# Design review: an antibody Fv against a Sphingobacteriaceae HTH cro/C1-type protein

The binder covered a mostly helical surface of an HTH cro/C1-type domain-containing protein from Sphingobacteriaceae. The site ran from an arginine-rich helix through a short loop to neighbouring helices bearing aromatic and aliphatic side chains.

Target sequence: MAVHQGDIIERVIRRQGHSLTDLAKLTGVNRRSIYNWFLQPKLKPENIIKIGQAIHHDFSVEFPAQFVPEDFIVPEKPAMVKEETFDAWKEKYIDLLERYNLLLRIANGEVQVPAMHLKSENSASDLIAGS

Starting Fv: VH: EVQLQESGPSLVKPSQTLSLTCSVTGDSYSDYPWNWIRKFPGNKLEYMGYISFTGLTEYNPSLKSRISITRDTSKNQYYLQLNSVTTEDTATYYCARNDEDSYMQYWGQGTTLTVSS VL: DVLMTQTPLSLPVSLGDQASISCRSSQSLLTSDGNNNLEWYLQKPGQSPKLLIYKATNRLSGVPDRFSGSGSGTDFTLKISRVEAEDLGVYYCFQRRHSPFTFGAGTKLELK

Structures and binding changes alike came from a computational model that assessed predicted interfaces, and none was measured. Numbering is sequential along each chain, rather than by an antibody scheme. Each design was compared with its parent sequence, the best one up to that point.

## The CDR3 loops and CDR-H2

The first design made light-chain H98->Q in CDR-L3, where the histidine had only grazed target R15. The predicted effect was negative. Glutamine stayed just as marginal to R15, so the contacts did not explain the loss.

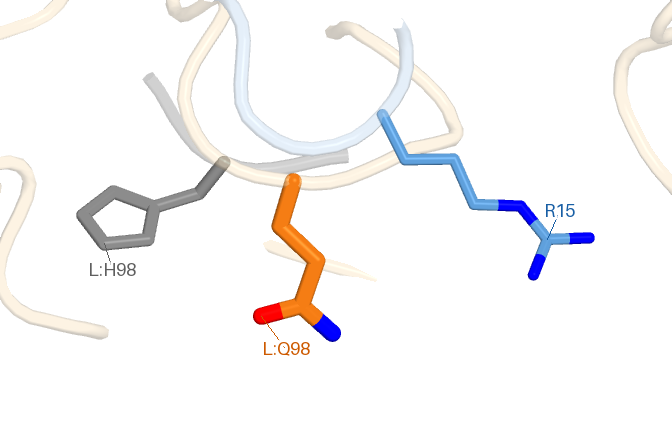
Light-chain H98->Q beside target R15, with the old side chain gray, the new one orange and the target blue. These views use one predicted model apiece and draw its polar contacts as dashes; only those that persist from model to model count as bonds in the text.

Heavy-chain D101->Q replaced a CDR-H3 aspartate lying lightly against target S19 and T21. This change was expected to reduce affinity sharply. The complex could no longer be modelled reliably, which suggested that the short, charged side chain mattered more than its faint contacts implied.

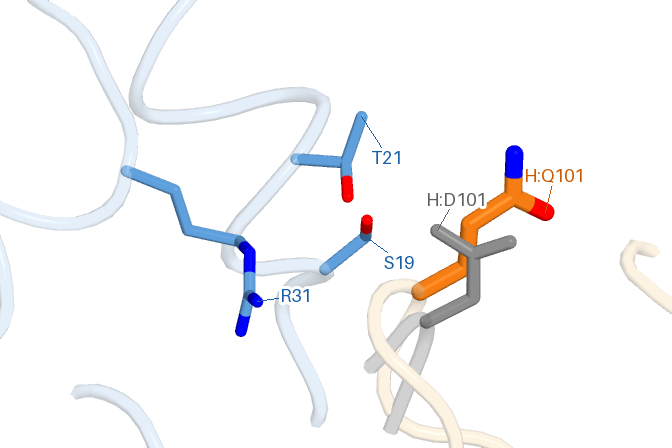
Heavy-chain D101->Q with target S19, T21 and R31.

Next door, heavy-chain E100->F changed a glutamate whose backbone hydrogen-bonded to target R31. The result was a predicted loss. Phenylalanine kept that bond and, in a shifted pose, rested against R31, as did heavy-chain Y32. The added contact may not have repaid the cost of accommodating a rigid ring.

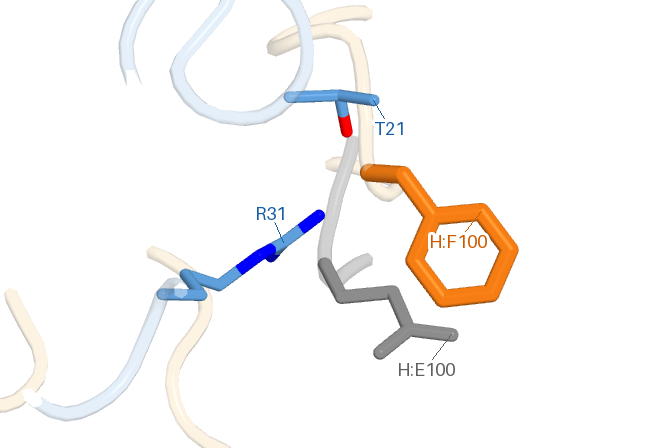
Heavy-chain E100->F with target T21 and R31.

In CDR-H2, heavy-chain S52->G changed a serine that hydrogen-bonded to target E10. The predicted loss was large, and no dependable binding arrangement emerged. Glycine has no hydroxyl and loosens the backbone, so the serine probably anchored the carboxylate, steadied the loop, or both.

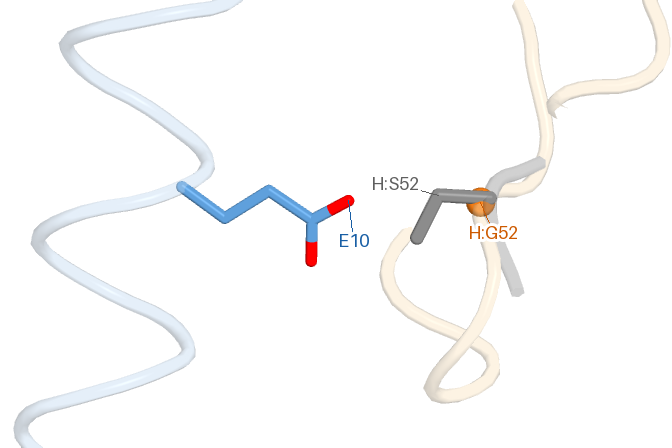
Heavy-chain S52->G, laid onto the parent's pose, with target E10.

Heavy-chain E100->W revisited the glutamate whose main chain bonded to target R31. It was expected to hurt binding. Tryptophan lost that bond but spread across target L20, T21, R31 and Y35 and hydrogen-bonded to T21, while heavy-chain F53 reached target F38. As with phenylalanine, aromatic bulk seemed a poor fit despite wider contact. The starting Fv remained the parent sequence.

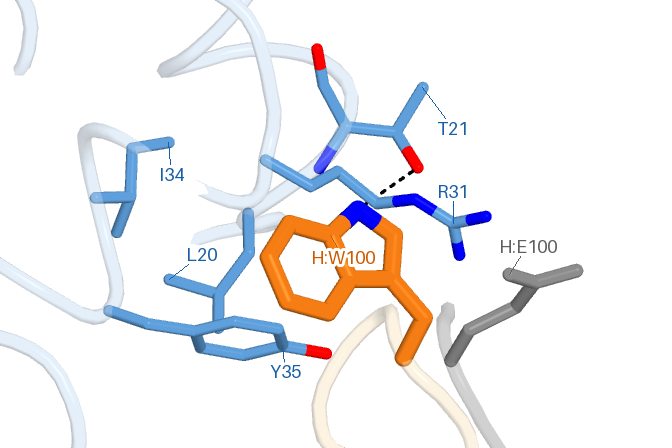
Heavy-chain E100->W among target L20, T21, R31, I34 and Y35.

## The arginine-rich helix

Heavy-chain P33->Y/Y50->W changed residues in CDR-H1 and CDR-H2 that both lay against target R14. The pair was expected to enhance affinity, and this design became the parent sequence. Both new rings met R14, and heavy-chain Y33 also touched and hydrogen-bonded to target E10. As the pose moved, heavy-chain N35 and Y47 gained hydrogen bonds to R14, heavy-chain F53 met target F38, and heavy-chain D31 lost its backbone bond to target Y35. Enclosing the arginine with rings and polar groups probably helped, though neither change was tested alone.

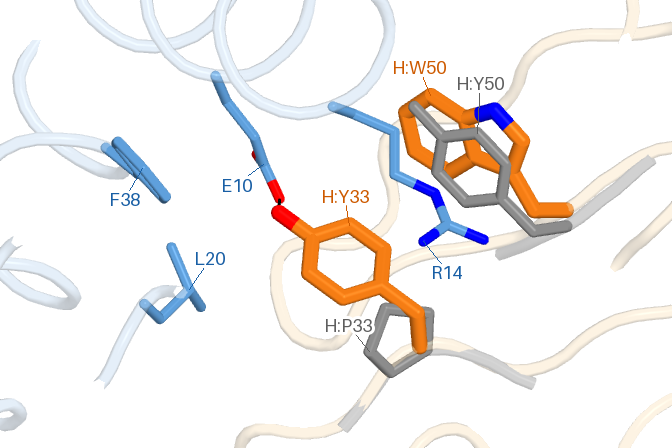
Heavy-chain P33->Y/Y50->W with target E10, R14, L20 and F38, the old binder laid onto the new pose.

Heavy-chain L56->V shortened a CDR-H2 leucine that lay across target D7, E10 and R11. The predicted effect was negative. Valine reached the same residues, but the pose shifted and light-chain S32 lost a hydrogen bond to the backbone of target I55. Leucine's length may have seated the Fv better.

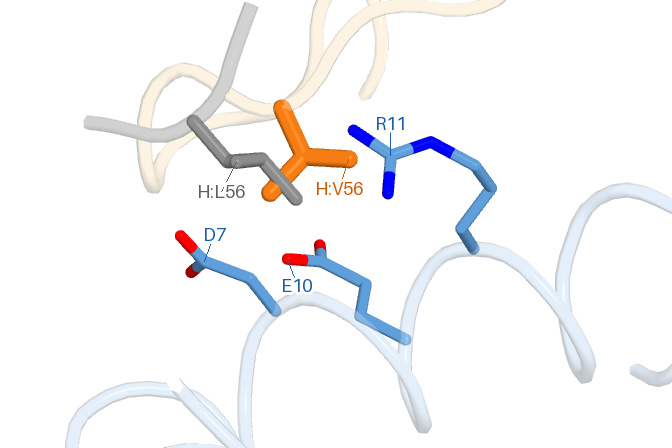
Heavy-chain L56->V with target D7, E10 and R11.

Light-chain S99->D put an acid in CDR-L3, where serine had rested against target R15. It was expected to reduce affinity. Aspartate kept the contact and formed a salt bridge to R15, and heavy-chain S102 gained a bond to the backbone of target G17. However, in the altered pose heavy-chain E58 no longer leaned on target R15, nor light-chain F101 on target R14. That lost packing may have outweighed the new charge pair.

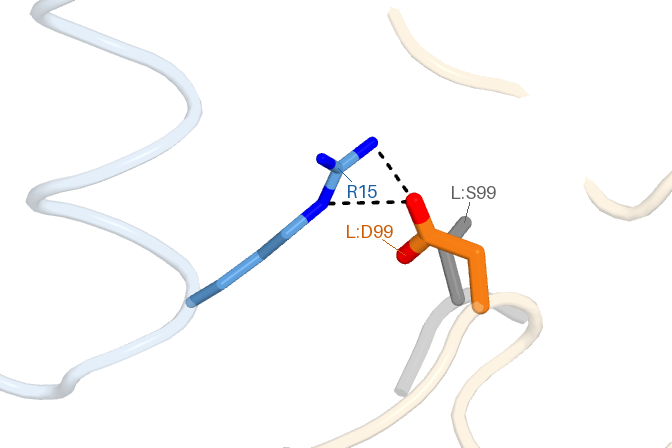
Light-chain S99->D with target R15, the old binder laid onto the new pose.

The next design combined heavy-chain W50->D/light-chain N37->T. The tryptophan had covered target R14, and the CDR-L1 asparagine had hydrogen-bonded to the backbone of target Q16 and G17. Together the changes gave a predicted loss. Aspartate formed a salt bridge with R14, threonine merely brushed G17, and heavy-chain N98 lost its bond to R14 as the pose shifted. Either change could have been responsible.

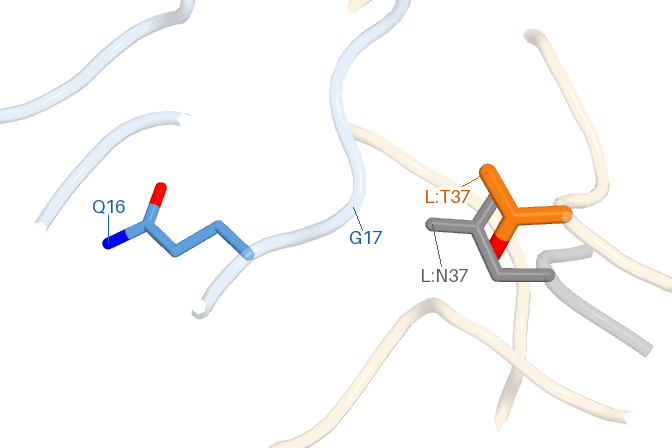
Light-chain N37->T with target Q16 and G17.

Heavy-chain W50->N, made alone, exchanged the ring against target R14 for a small amide. This was expected to hurt. Asparagine hydrogen-bonded to R14, but the binder moved, and the arginine lost its bond with heavy-chain N98 and its packing with light-chain F101. Both replacements at heavy-chain position 50 suggested that a broad aromatic face suited R14 better than a small polar partner.

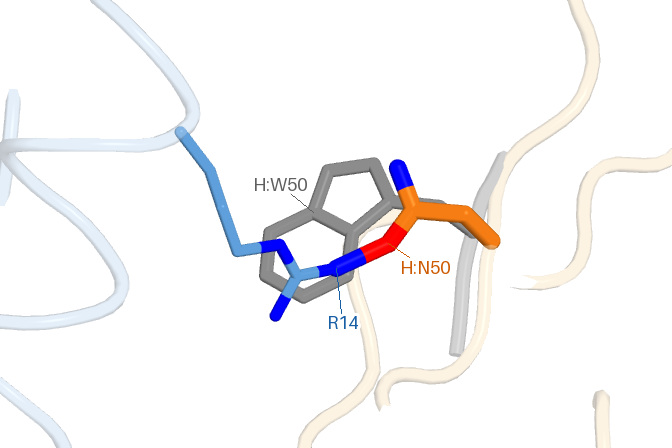
Heavy-chain W50->N with target R14, the old binder laid onto the new pose.

## The target loop and its flanks

Another design carried heavy-chain N98->S/E100->M with light-chain T31->H. The asparagine had hydrogen-bonded to target R14, the glutamate had met target R31 through packing and a backbone bond, and the CDR-L1 threonine had skimmed target Q16. The predicted effect was positive, and all three changes were carried forward.

In the new pose, serine scarcely reached R14. Methionine lay against target L20, R31 and Y35 and made a backbone-to-backbone hydrogen bond with L20. Histidine bonded to the Q16 backbone and contacted target Q16 and H18. Light-chain R96 left the like charge of R14 and bonded to the backbone of target G17, while light-chain S32 lost its bond to target I55. A closer hold on the loop backbone probably contributed, and flexible methionine may have fitted where rings had not, but no single change could be credited.

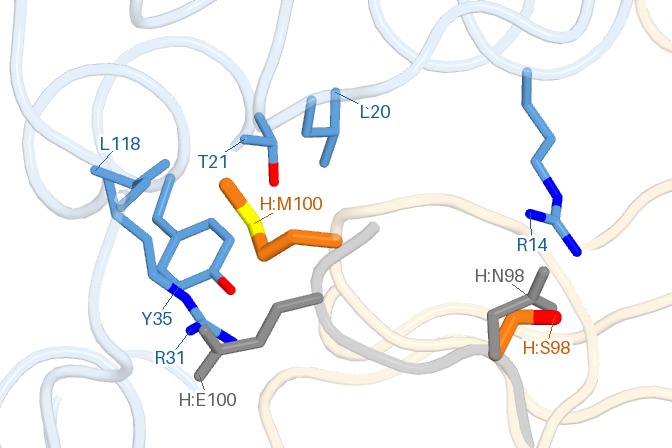
Heavy-chain N98->S/E100->M with target R14, L20, T21, R31 and Y35, the old binder laid onto the new pose.

Heavy-chain S102->G changed a CDR-H3 serine that hydrogen-bonded to the backbone of target H18. A predicted gain made this design the parent sequence. Glycine made only glancing contact with target R14, and light-chain R96 again sat near that arginine's positive charge. The contacts did not explain the gain, although glycine may have let the loop relax.

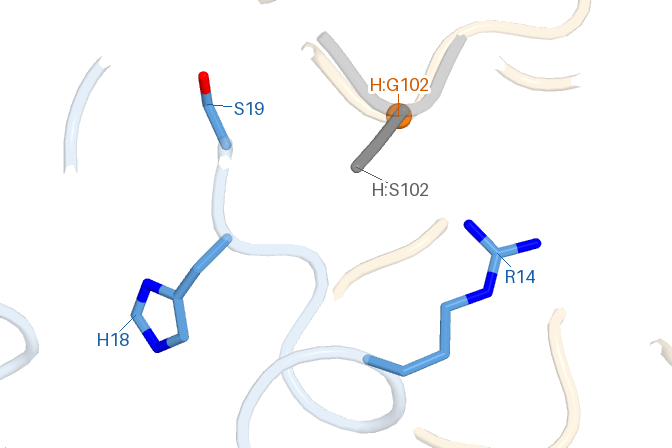
Heavy-chain S102->G with target R14, H18 and S19.

Heavy-chain D31->V/S98->W came with light-chain R96->L. The aspartate had no lasting contact, the serine had grazed target R14, and the arginine had sat near R14 while bonding to the backbone of target G17. The combination was expected to reduce affinity greatly.

Valine met target Y35, tryptophan pressed against target R14, G17 and H18, and leucine only skimmed target R14 through G17. The pose shifted, giving heavy-chain M100 backbone bonds to target S19 and T21, while heavy-chain D101 lost its bond to S19. Crowding by tryptophan or the lost hydrogen bonds might have outweighed the relief of charge repulsion, but the causes could not be separated.

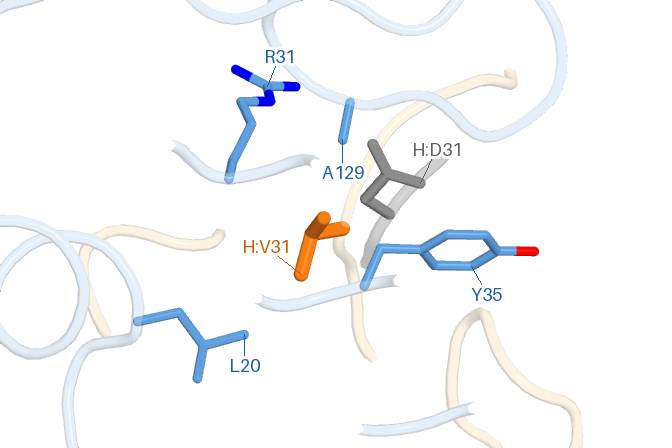
Heavy-chain D31->V with target L20, R31 and Y35, the old binder laid onto the new pose.

## The edge of CDR-H1

Heavy-chain S30->T added a methyl group to a residue with no persistent target contact. Predicted affinity was essentially unchanged, and the parent sequence was kept. Although the pose shifted, threonine also stayed clear of the target, which probably explained the indifference.

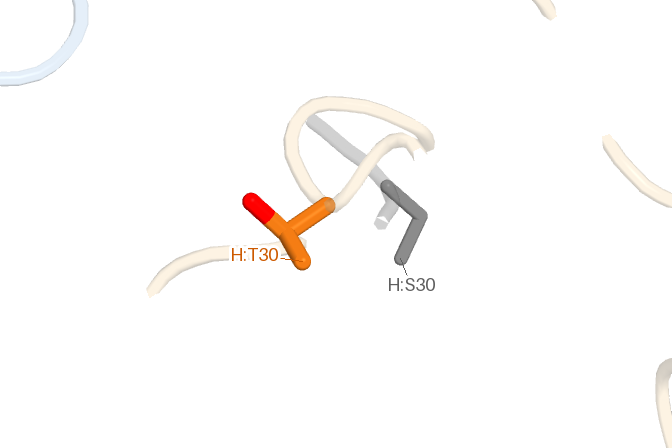
Heavy-chain S30->T, with no target residue near enough to draw.

## The whole interface

The best design carried heavy-chain P33->Y/Y50->W/N98->S/E100->M/S102->G and light-chain T31->H. Its interface was modelled with confidence, and its predicted gain over the starting Fv was large.

Best design: VH: EVQLQESGPSLVKPSQTLSLTCSVTGDSYSDYYWNWIRKFPGNKLEYMGWISFTGLTEYNPSLKSRISITRDTSKNQYYLQLNSVTTEDTATYYCARSDMDGYMQYWGQGTTLTVSS VL: DVLMTQTPLSLPVSLGDQASISCRSSQSLLHSDGNNNLEWYLQKPGQSPKLLIYKATNRLSGVPDRFSGSGSGTDFTLKISRVEAEDLGVYYCFQRRHSPFTFGAGTKLELK

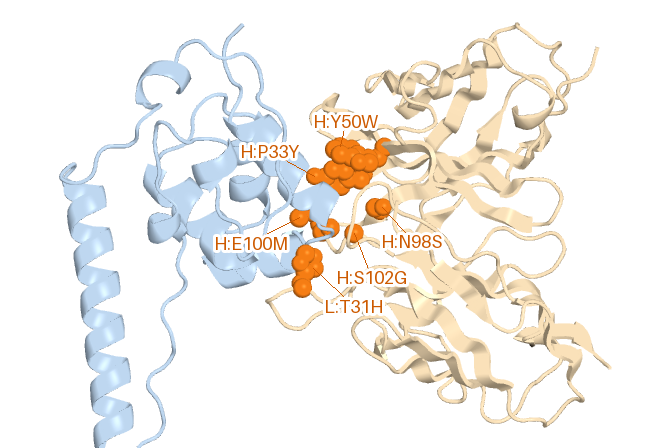
The final complex, with the target pale blue, the binder pale orange and the side chains that differ from the start as orange spheres.

The predictions favored surrounding target R14 with aromatic rings, from heavy-chain Y33 and W50 and light-chain F101, backed by hydrogen bonds from heavy-chain N35 and Y47. Target E10 took hydroxyls from heavy-chain Y33, S52 and T54. Leucine at heavy-chain position 56 spanned the same helix, while heavy-chain E58 and light-chain K55 supplied opposite charges to target R15 and D22, respectively.

Along the target backbone from Q16 to L20, the favored design made hydrogen bonds through light-chain H31, N37 and R96 and heavy-chain M100. Its CDR-H3 had small residues at 98 and 102, a flexible hydrophobic side chain at 100, and aspartate at 101 bonding to target S19 and T21. In the heavy chain, the predictions argued against aromatics at 100, small polar residues at 50, valine at 56 and especially glycine at 52 or glutamine at 101. In the light chain, they disfavored glutamine at 98 and aspartate at 99, even though that aspartate added a salt bridge.